# Reshaping a minibinder against a Streptomyces DUF3846 domain-containing protein

Target sequence: MPATNLALVIRPDASFDVIDWPEEMRSTLYTLYTALRCDHVDVVDVSPELSMWLDGSGITIGVPIDVPATKLYAVANGRAHQFYYGTVVITGGVDRHGDTIGLTREQCEMVLGMIGIEIPEIPHQHTK

Starting binder, 63 residues: MKRYRVEIEVNGNTFIMELDEGSNIWYMELRDADGELLAEDEVEYPPDPKEVMENQVKVLKSR

Computed backbone of the complex, before any changes:
Amino acid sequence: MPATNLALVIRPDASFDVIDWPEEMRSTLYTLYTALRCDHVDVVDVSPELSMWLDGSGITIGVPIDVPATKLYAVANGRAHQFYYGTVVITGGVDRHGDTIGLTREQCEMVLGMIGIEIPEIPHQHTK
Amino acid sequence: MKRYRVEIEVNGNTFIMELDEGSNIWYMELRDADGELLAEDEVEYPPDPKEVMENQVKVLKSR
């Protein structure tokens, strides 16, 4: 079984970071606060397998729209009925205990693909 | 009465944002290059179209 030990930080400018998702439940909130630079979080269920975490303050004035995050929701659900602002963190869904799990490496790649961020590969660049 | 149309480039992908000014609220839409509606909402304080454009530009391998 692939490890679910990752999370994906996605920013309005489409820059991203893959970060560690801690095994200890008490450390997950600290991870989110650090990545989002906030003291309260909200969660959006993108799908049964993907959660999106964002600043829970509700302040959007002066905060850029996160087009990649909004697109992720739209790809998963057909259309978004709100915009998402600022930095977001993507995690997995919940386990049988209701605890948020991380992403596998494959899931990180899938999310980046859904929002149009190509992961560098070294294709053979021959023209014949 | 006023309508703004902003092209946004994010990681090489083009999106269209439209903002329609109402009396006390704005209607916002985001579409992809194929015209598919991705998001819509009514907001009291829309983002500045110039700042939206500047924040969505990404330079990857070529810069």

The site on this Streptomyces protein includes a helix bearing V67, P68 and K71, with loops carrying I65 on one side and R79 through Y85 on the other. The starting binder meets it mainly with its strands, one of which forms a backbone hydrogen bond with target A80.

All structures here come from modelling, and every effect on binding is a prediction drawn from those models, not a measurement.

## V to S at position 57

Binder V57, in the helix, has no lasting target contact, so what is the predicted verdict on serine? No real change. Serine makes no steady contact either, and the starting design stays.

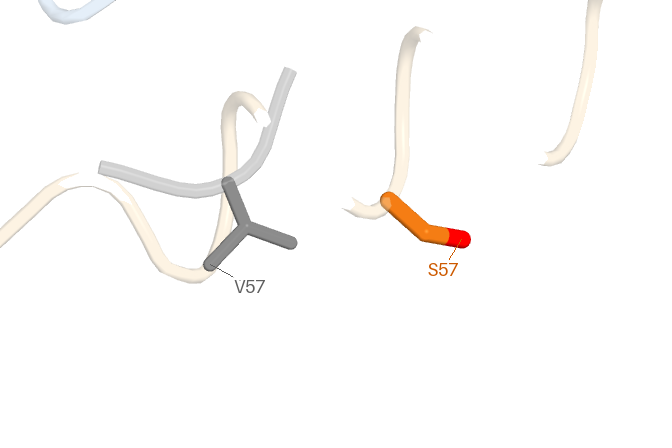
V to S at position 57, with no target residue near enough to draw; close-ups show old side chains gray, new ones orange and target residues blue. Throughout, dashed lines are the polar contacts of just the one model drawn; the text follows the consensus of the predictions, so the two can differ.

## P to E at position 47

Binder loop residue P47 rests against target I65; is a glutamate variant predicted to bind more tightly? Yes, and it becomes the best design so far. Glutamate only grazes target I61, but the binder shifts, its N13 hydrogen-bonding to target K71 and its F15 meeting I65. The gain may come from this repositioning.

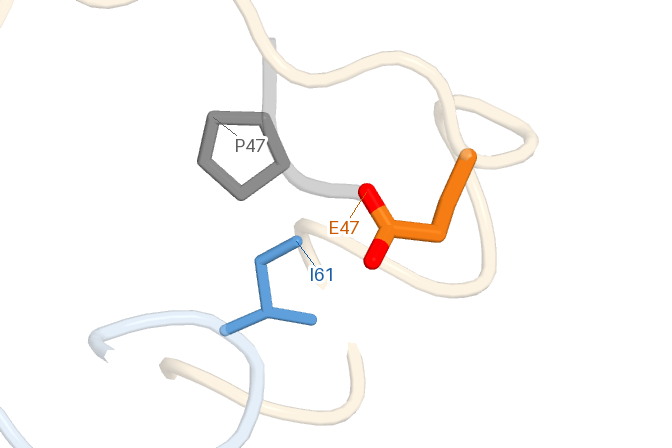
P to E at position 47, with target I61.

## A to G at position 39

Binder A39, on the fourth strand, nestles against target A80 and F83; how does glycine affect the modelled complex? It destabilises it, and alanine stays. Glycine hardly reaches either residue, so the methyl group probably provides useful packing.

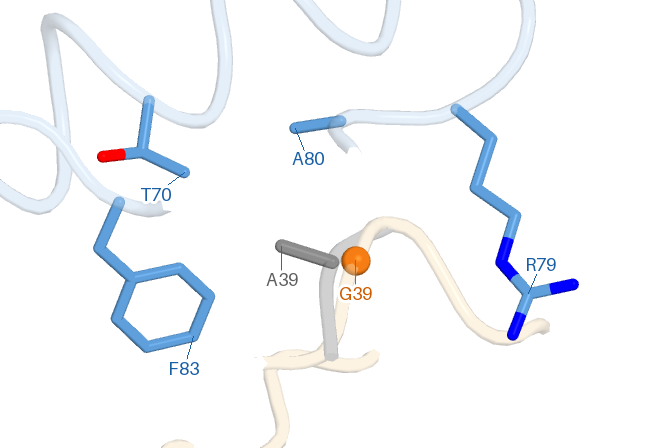
A to G at position 39, with target R79, A80 and F83.

## A to K at position 39

What is the forecast when lysine takes alanine's place against target A80 and F83? Much weaker predicted binding, so it is dropped. The model cannot place this binder reliably. A long, charged side chain probably does not fit so close to the target.

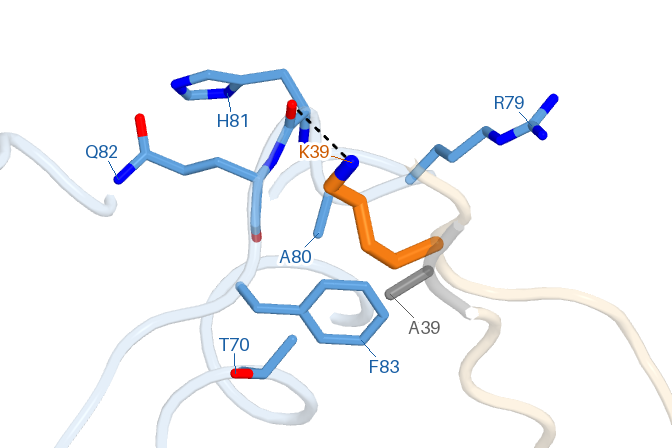
A to K at position 39, with target A80, Q82 and F83.

## M to L at position 28, N to R at 55, Q to H at 56

Binder M28 touches target I65 and F83, Q56 touches I65, and N55 has no steady partner. Can this variant beat the best design so far? No, its predicted binding falls short, and it is set aside. L28 keeps only F83, H56 still meets I65, and R55 finds no partner. This trial cannot single out a cause.

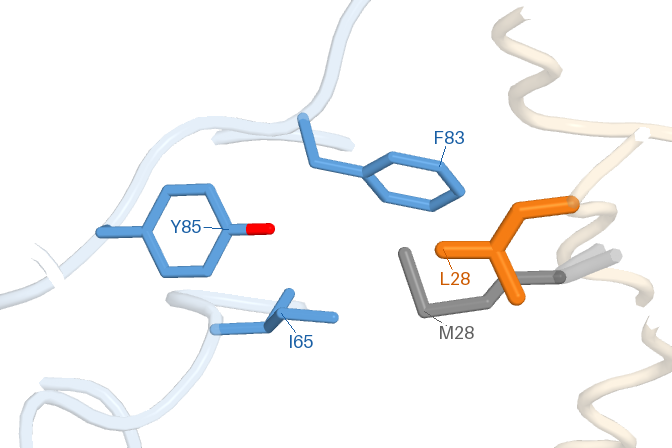
M to L at position 28, with target I65, F83 and Y85.

## M to L at position 28

Methionine spans target I65 and F83; what does leucine alone do to the bound state? Its computed stability is about the same, and methionine stays. Leucine keeps F83 while binder M17 picks up I65. The previous loss therefore probably involves position 55 or 56.

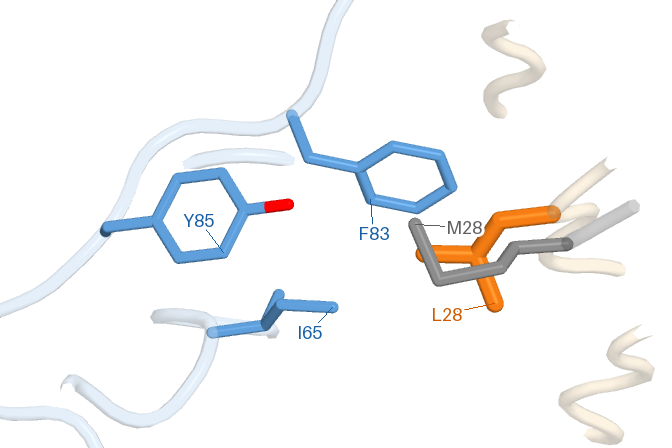
M to L at position 28, with target I65 and F83.

## N to A at position 11

Binder loop residue N11 just brushes target A14; what is the verdict on alanine? Predicted binding hardly moves, and asparagine stays. Alanine has no steady contact, suggesting there is little here to lose.

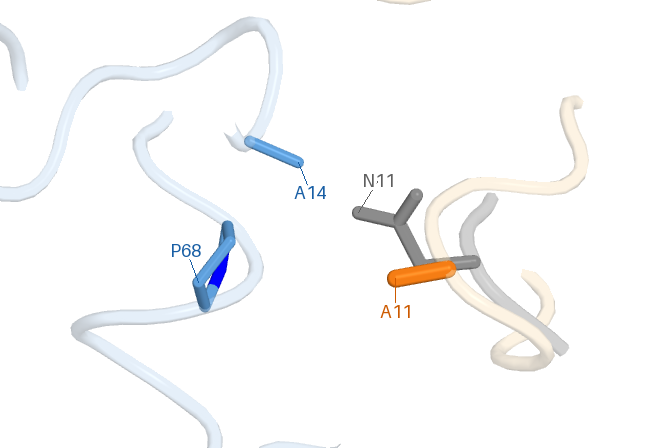
N to A at position 11, with target A14 and P68.

## F to S at position 15

Binder F15, on the second strand, lies against target I65 and F83. Is the serine variant expected to out-bind the best design so far? Yes, and it is carried forward. Serine only skims target I65 and V67, while binder V10 gains target D13 and P68, and binder N11 gains A14. Removing the ring may let that edge settle closer.

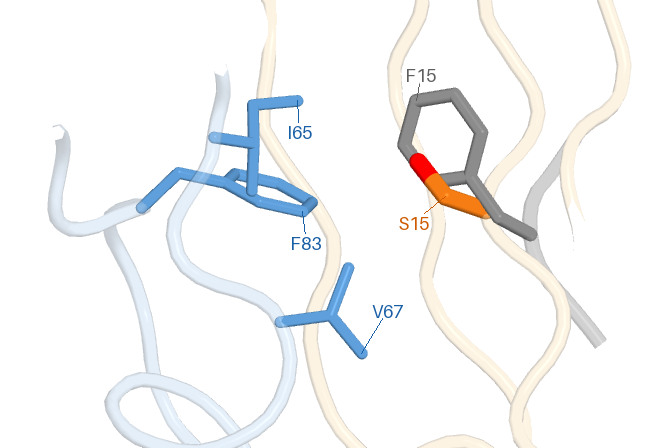
F to S at position 15, with target I65, V67 and F83.

## A to G at position 39, with S15 present

Binder A39 still contacts target A80 and F83; how does glycine affect this complex? The modelled bound state is destabilised, and alanine is kept. Packing again dwindles, and a new salt bridge from binder R63 to target D13 apparently cannot compensate.

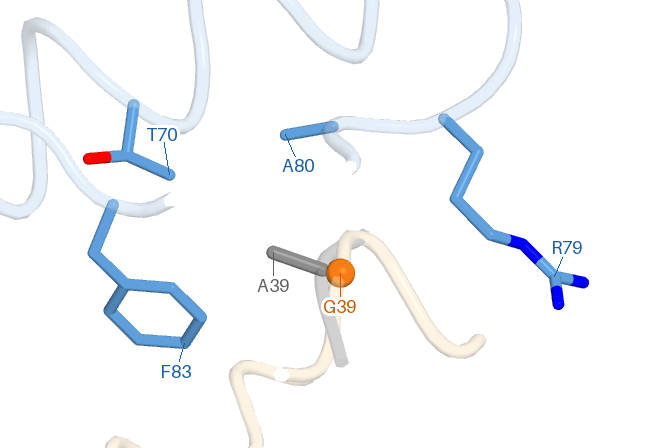
A to G at position 39, with target T70, A80 and F83.

## S to F at position 15, D to E at 41, N to R at 55

Binder S15 skims target I65 and V67, D41 touches F83, and N55 touches G62. What is the verdict on replacing them together? Stronger predicted binding, making this the best design so far.

The restored F15 covers target I65, V67 and F83. The longer E41 adds target Q82 and a hydrogen bond to the F83 backbone, while R55 lies along target G62, V63 and P64. Any of these could contribute, so phenylalanine itself is not shown to beat serine.

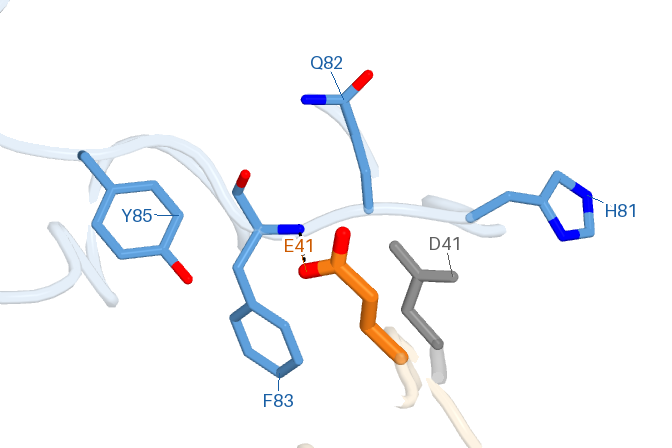
D to E at position 41, with target Q82, F83 and Y85.

## E to D at position 29, A to Y at 39, E to D at 41

Binder E29 grazes target F83, A39 meets A80 and F83, and E41 contacts Q82 and hydrogen-bonds to F83. Can this variant bind better? No, the prediction falls far short, and it is discarded. No dependable pose emerges. Crowding by tyrosine would fit the lysine result at 39, though the other replacements may contribute.

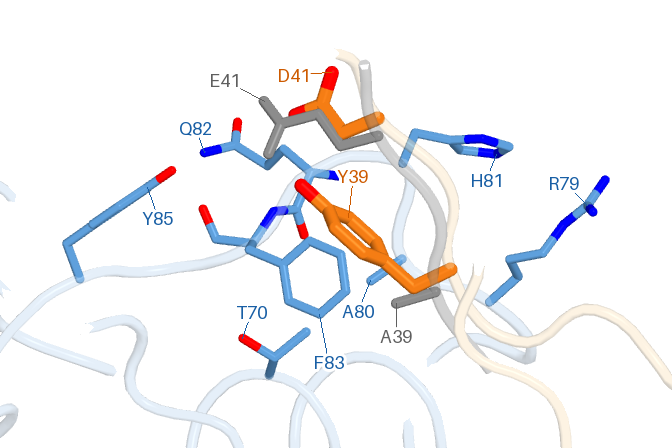
A to Y at position 39 and E to D at 41, with target A80, Q82 and F83.

## E to K at position 29, L to F at 30, Q to K at 56

Binder E29 grazes target F83, L30 contacts V67, K71 and F83, and Q56 hydrogen-bonds to the I65 backbone. What happens to the complex? It is predicted to be less stable, so none is kept.

K29 and F30 keep their predecessors' partners, while K56 bonds to target I65 through its backbone and also to Y85. The binder shifts and its N13 loses target K71, but the contacts do not clearly explain the decline.

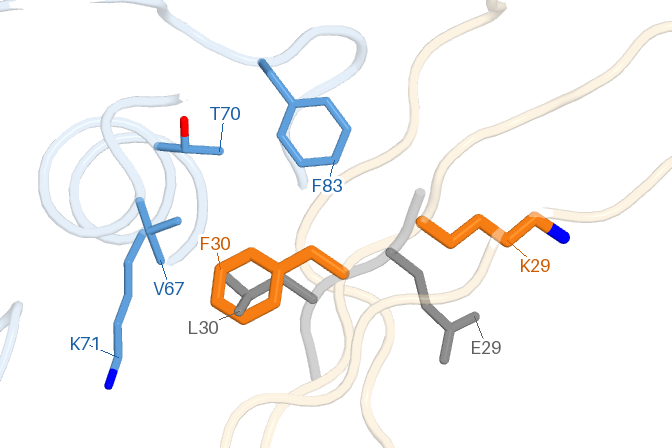
L to F at position 30 and E to K at 29, with target V67, K71 and F83.

## Q to L at position 56

Binder Q56 both leans on target I65 and hydrogen-bonds to its backbone; what is the verdict on leucine? Far weaker predicted binding, so glutamine stays. The binder's placement becomes uncertain. Leucine's side chain cannot hydrogen-bond, which likely matters beside exposed target backbone.

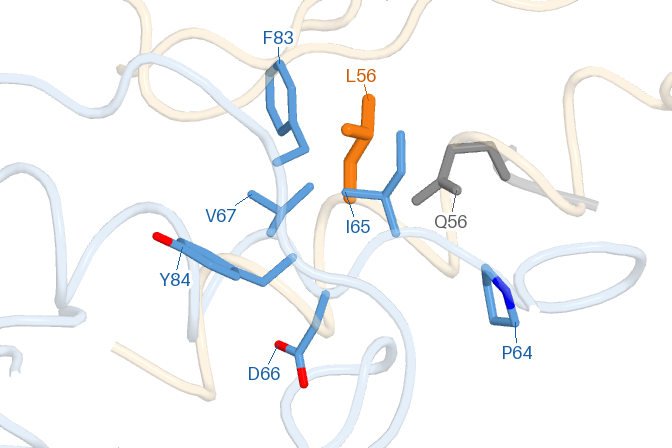
Q to L at position 56, with target P64, I65 and F83.

## F to W at position 15, E to K at 41, L to S at 60

Binder F15 covers target I65, V67 and F83, E41 engages Q82 and F83, and L60 touches V67. Is this variant predicted to come out ahead? No, it falls far behind and is dropped.

W15 meets target V67 and K71 but leaves I65 and F83, K41 lacks the hydrogen bond to F83, and S60 scarcely reaches P64. Lost packing and lost bonding may both count.

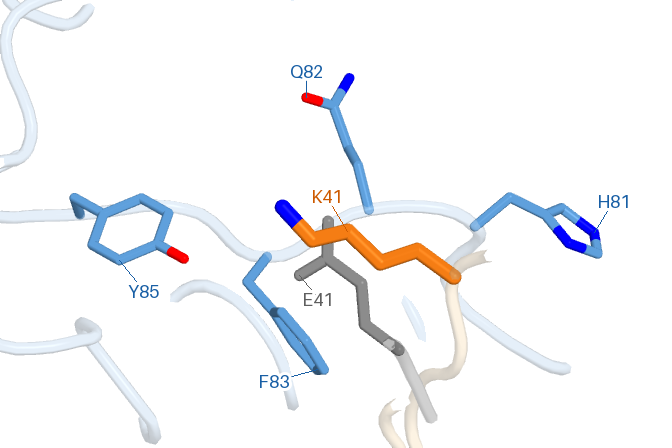
E to K at position 41, with target Q82, F83 and Y85.

## E to D at position 40, P to G at 46, R to L at 63

Binder E40 forms a salt bridge with target R79, P46 touches I61, and R63 has no steady partner. How does the bound state respond? It is stabilised in the model, and these replacements join the best design so far.

The binder shifts, and D40 pairs backbone to backbone with target A80 and Q82, as neighbouring strands do. G46 has no lasting contact, while L63 settles against target P12, D13 and P64. Strand pairing and added nonpolar packing are both plausible reasons.

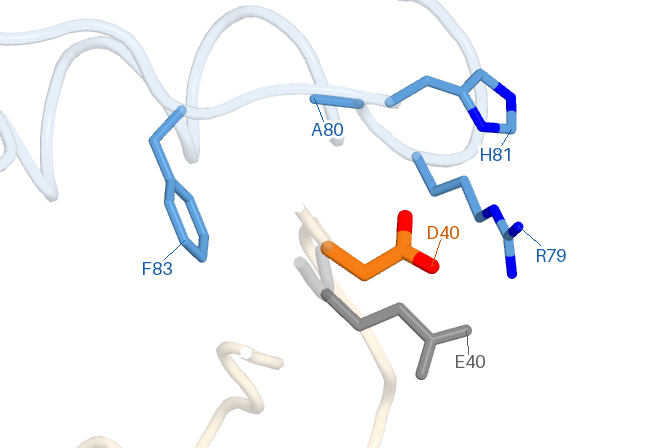
E to D at position 40, with target R79, A80 and F83.

## D to E at position 40

Binder D40 shares backbone bonds with target A80 and Q82; what is the verdict on restoring glutamate alone? Weaker predicted binding, so aspartate stays. The Q82 bond disappears, the pose shifts, and binder V10 loses target V67 and P68. With the charge unchanged, the shorter side chain probably suits the close strand pairing.

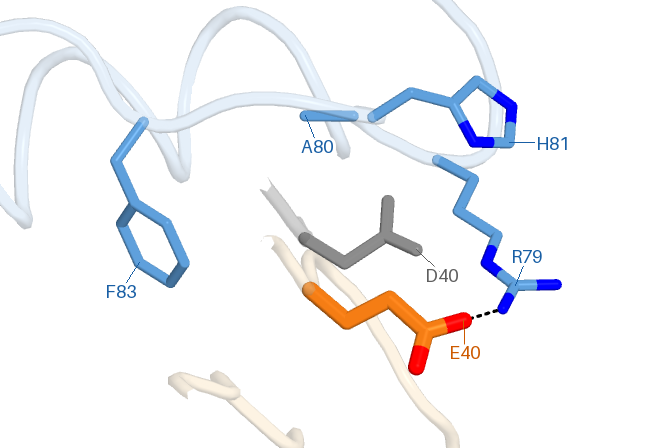
D to E at position 40, with target R79, A80 and H81.

## N to D at position 11, M to I at 28, Q to L at 56

Binder N11 touches target A14, M28 touches F83, and Q56 hydrogen-bonds to the V63 and I65 backbones. Can this variant out-bind the best design so far? No, it is predicted to be much weaker and is not kept. No reliable pose is found. Leucine at 56 did this alone earlier, making it the likeliest cause.

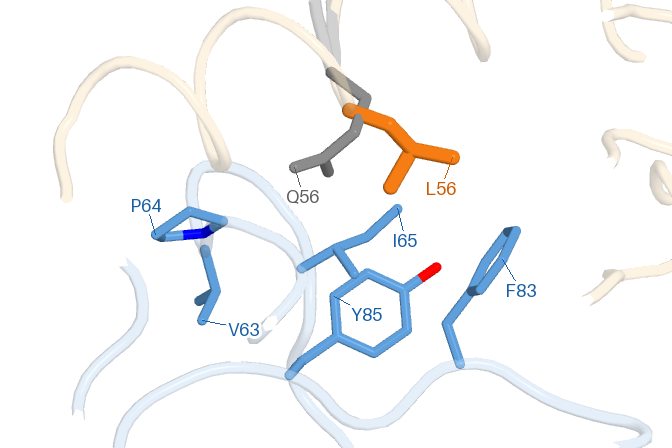
Q to L at position 56, with target V63, P64 and I65.

## L to I at position 60

Binder L60, in the helix, rests on target I65; how does isoleucine affect the complex? Modelled stability is essentially unaltered, and leucine stays. Isoleucine only brushes target P64 and I65, suggesting some leeway here.

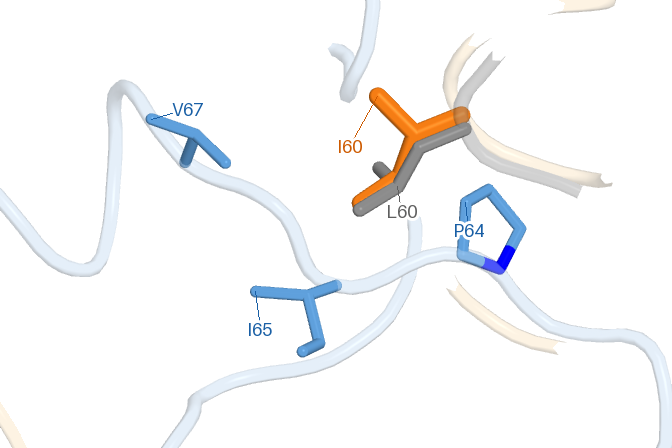
L to I at position 60, with target P64, I65 and V67.

## The best design and what the target wants

The best design overall has this sequence: MKRYRVEIEVNGNTFIMELDEGSNIWYMELRDADGELLADEEVEYGEDPKEVMERQVKVLKSL

It differs from the start at D40, E41, G46, E47, R55 and L63. Its predicted binding is far stronger, and its interface is modelled with confidence.

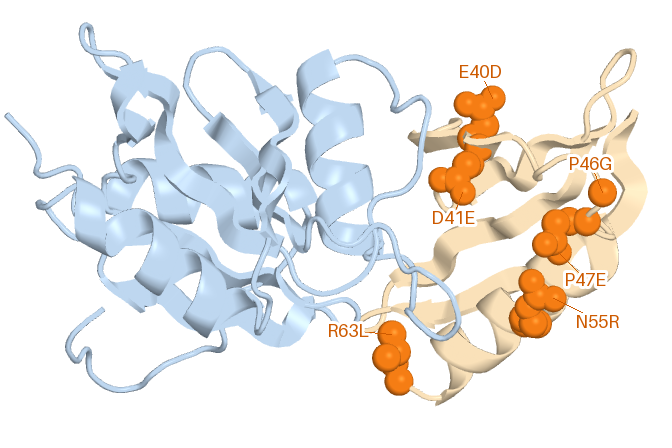
The final complex, with the target pale blue, the binder pale orange and changed side chains as orange spheres.

The predictions favor a binder strand, positions 38 to 41, running closely along target A80 to F83. They prefer alanine at 39 and aspartate over glutamate at 40. Glutamate at 41 hydrogen-bonds to target F83 and Y85, though it was never tested alone.

Nonpolar binder side chains at 10, 28 and 30 cover target V67, P68 and F83, while those at 59, 60 and 63 lie around target P64 and I65. Position 15 is less settled, since serine and phenylalanine both appear in improved designs. At 56, the predictions favor glutamine, whose amide can bond to the target's backbone.

They argue against glycine or large side chains at binder position 39, leucine at 56, and returning to glutamate at 40 merely because it once made a salt bridge.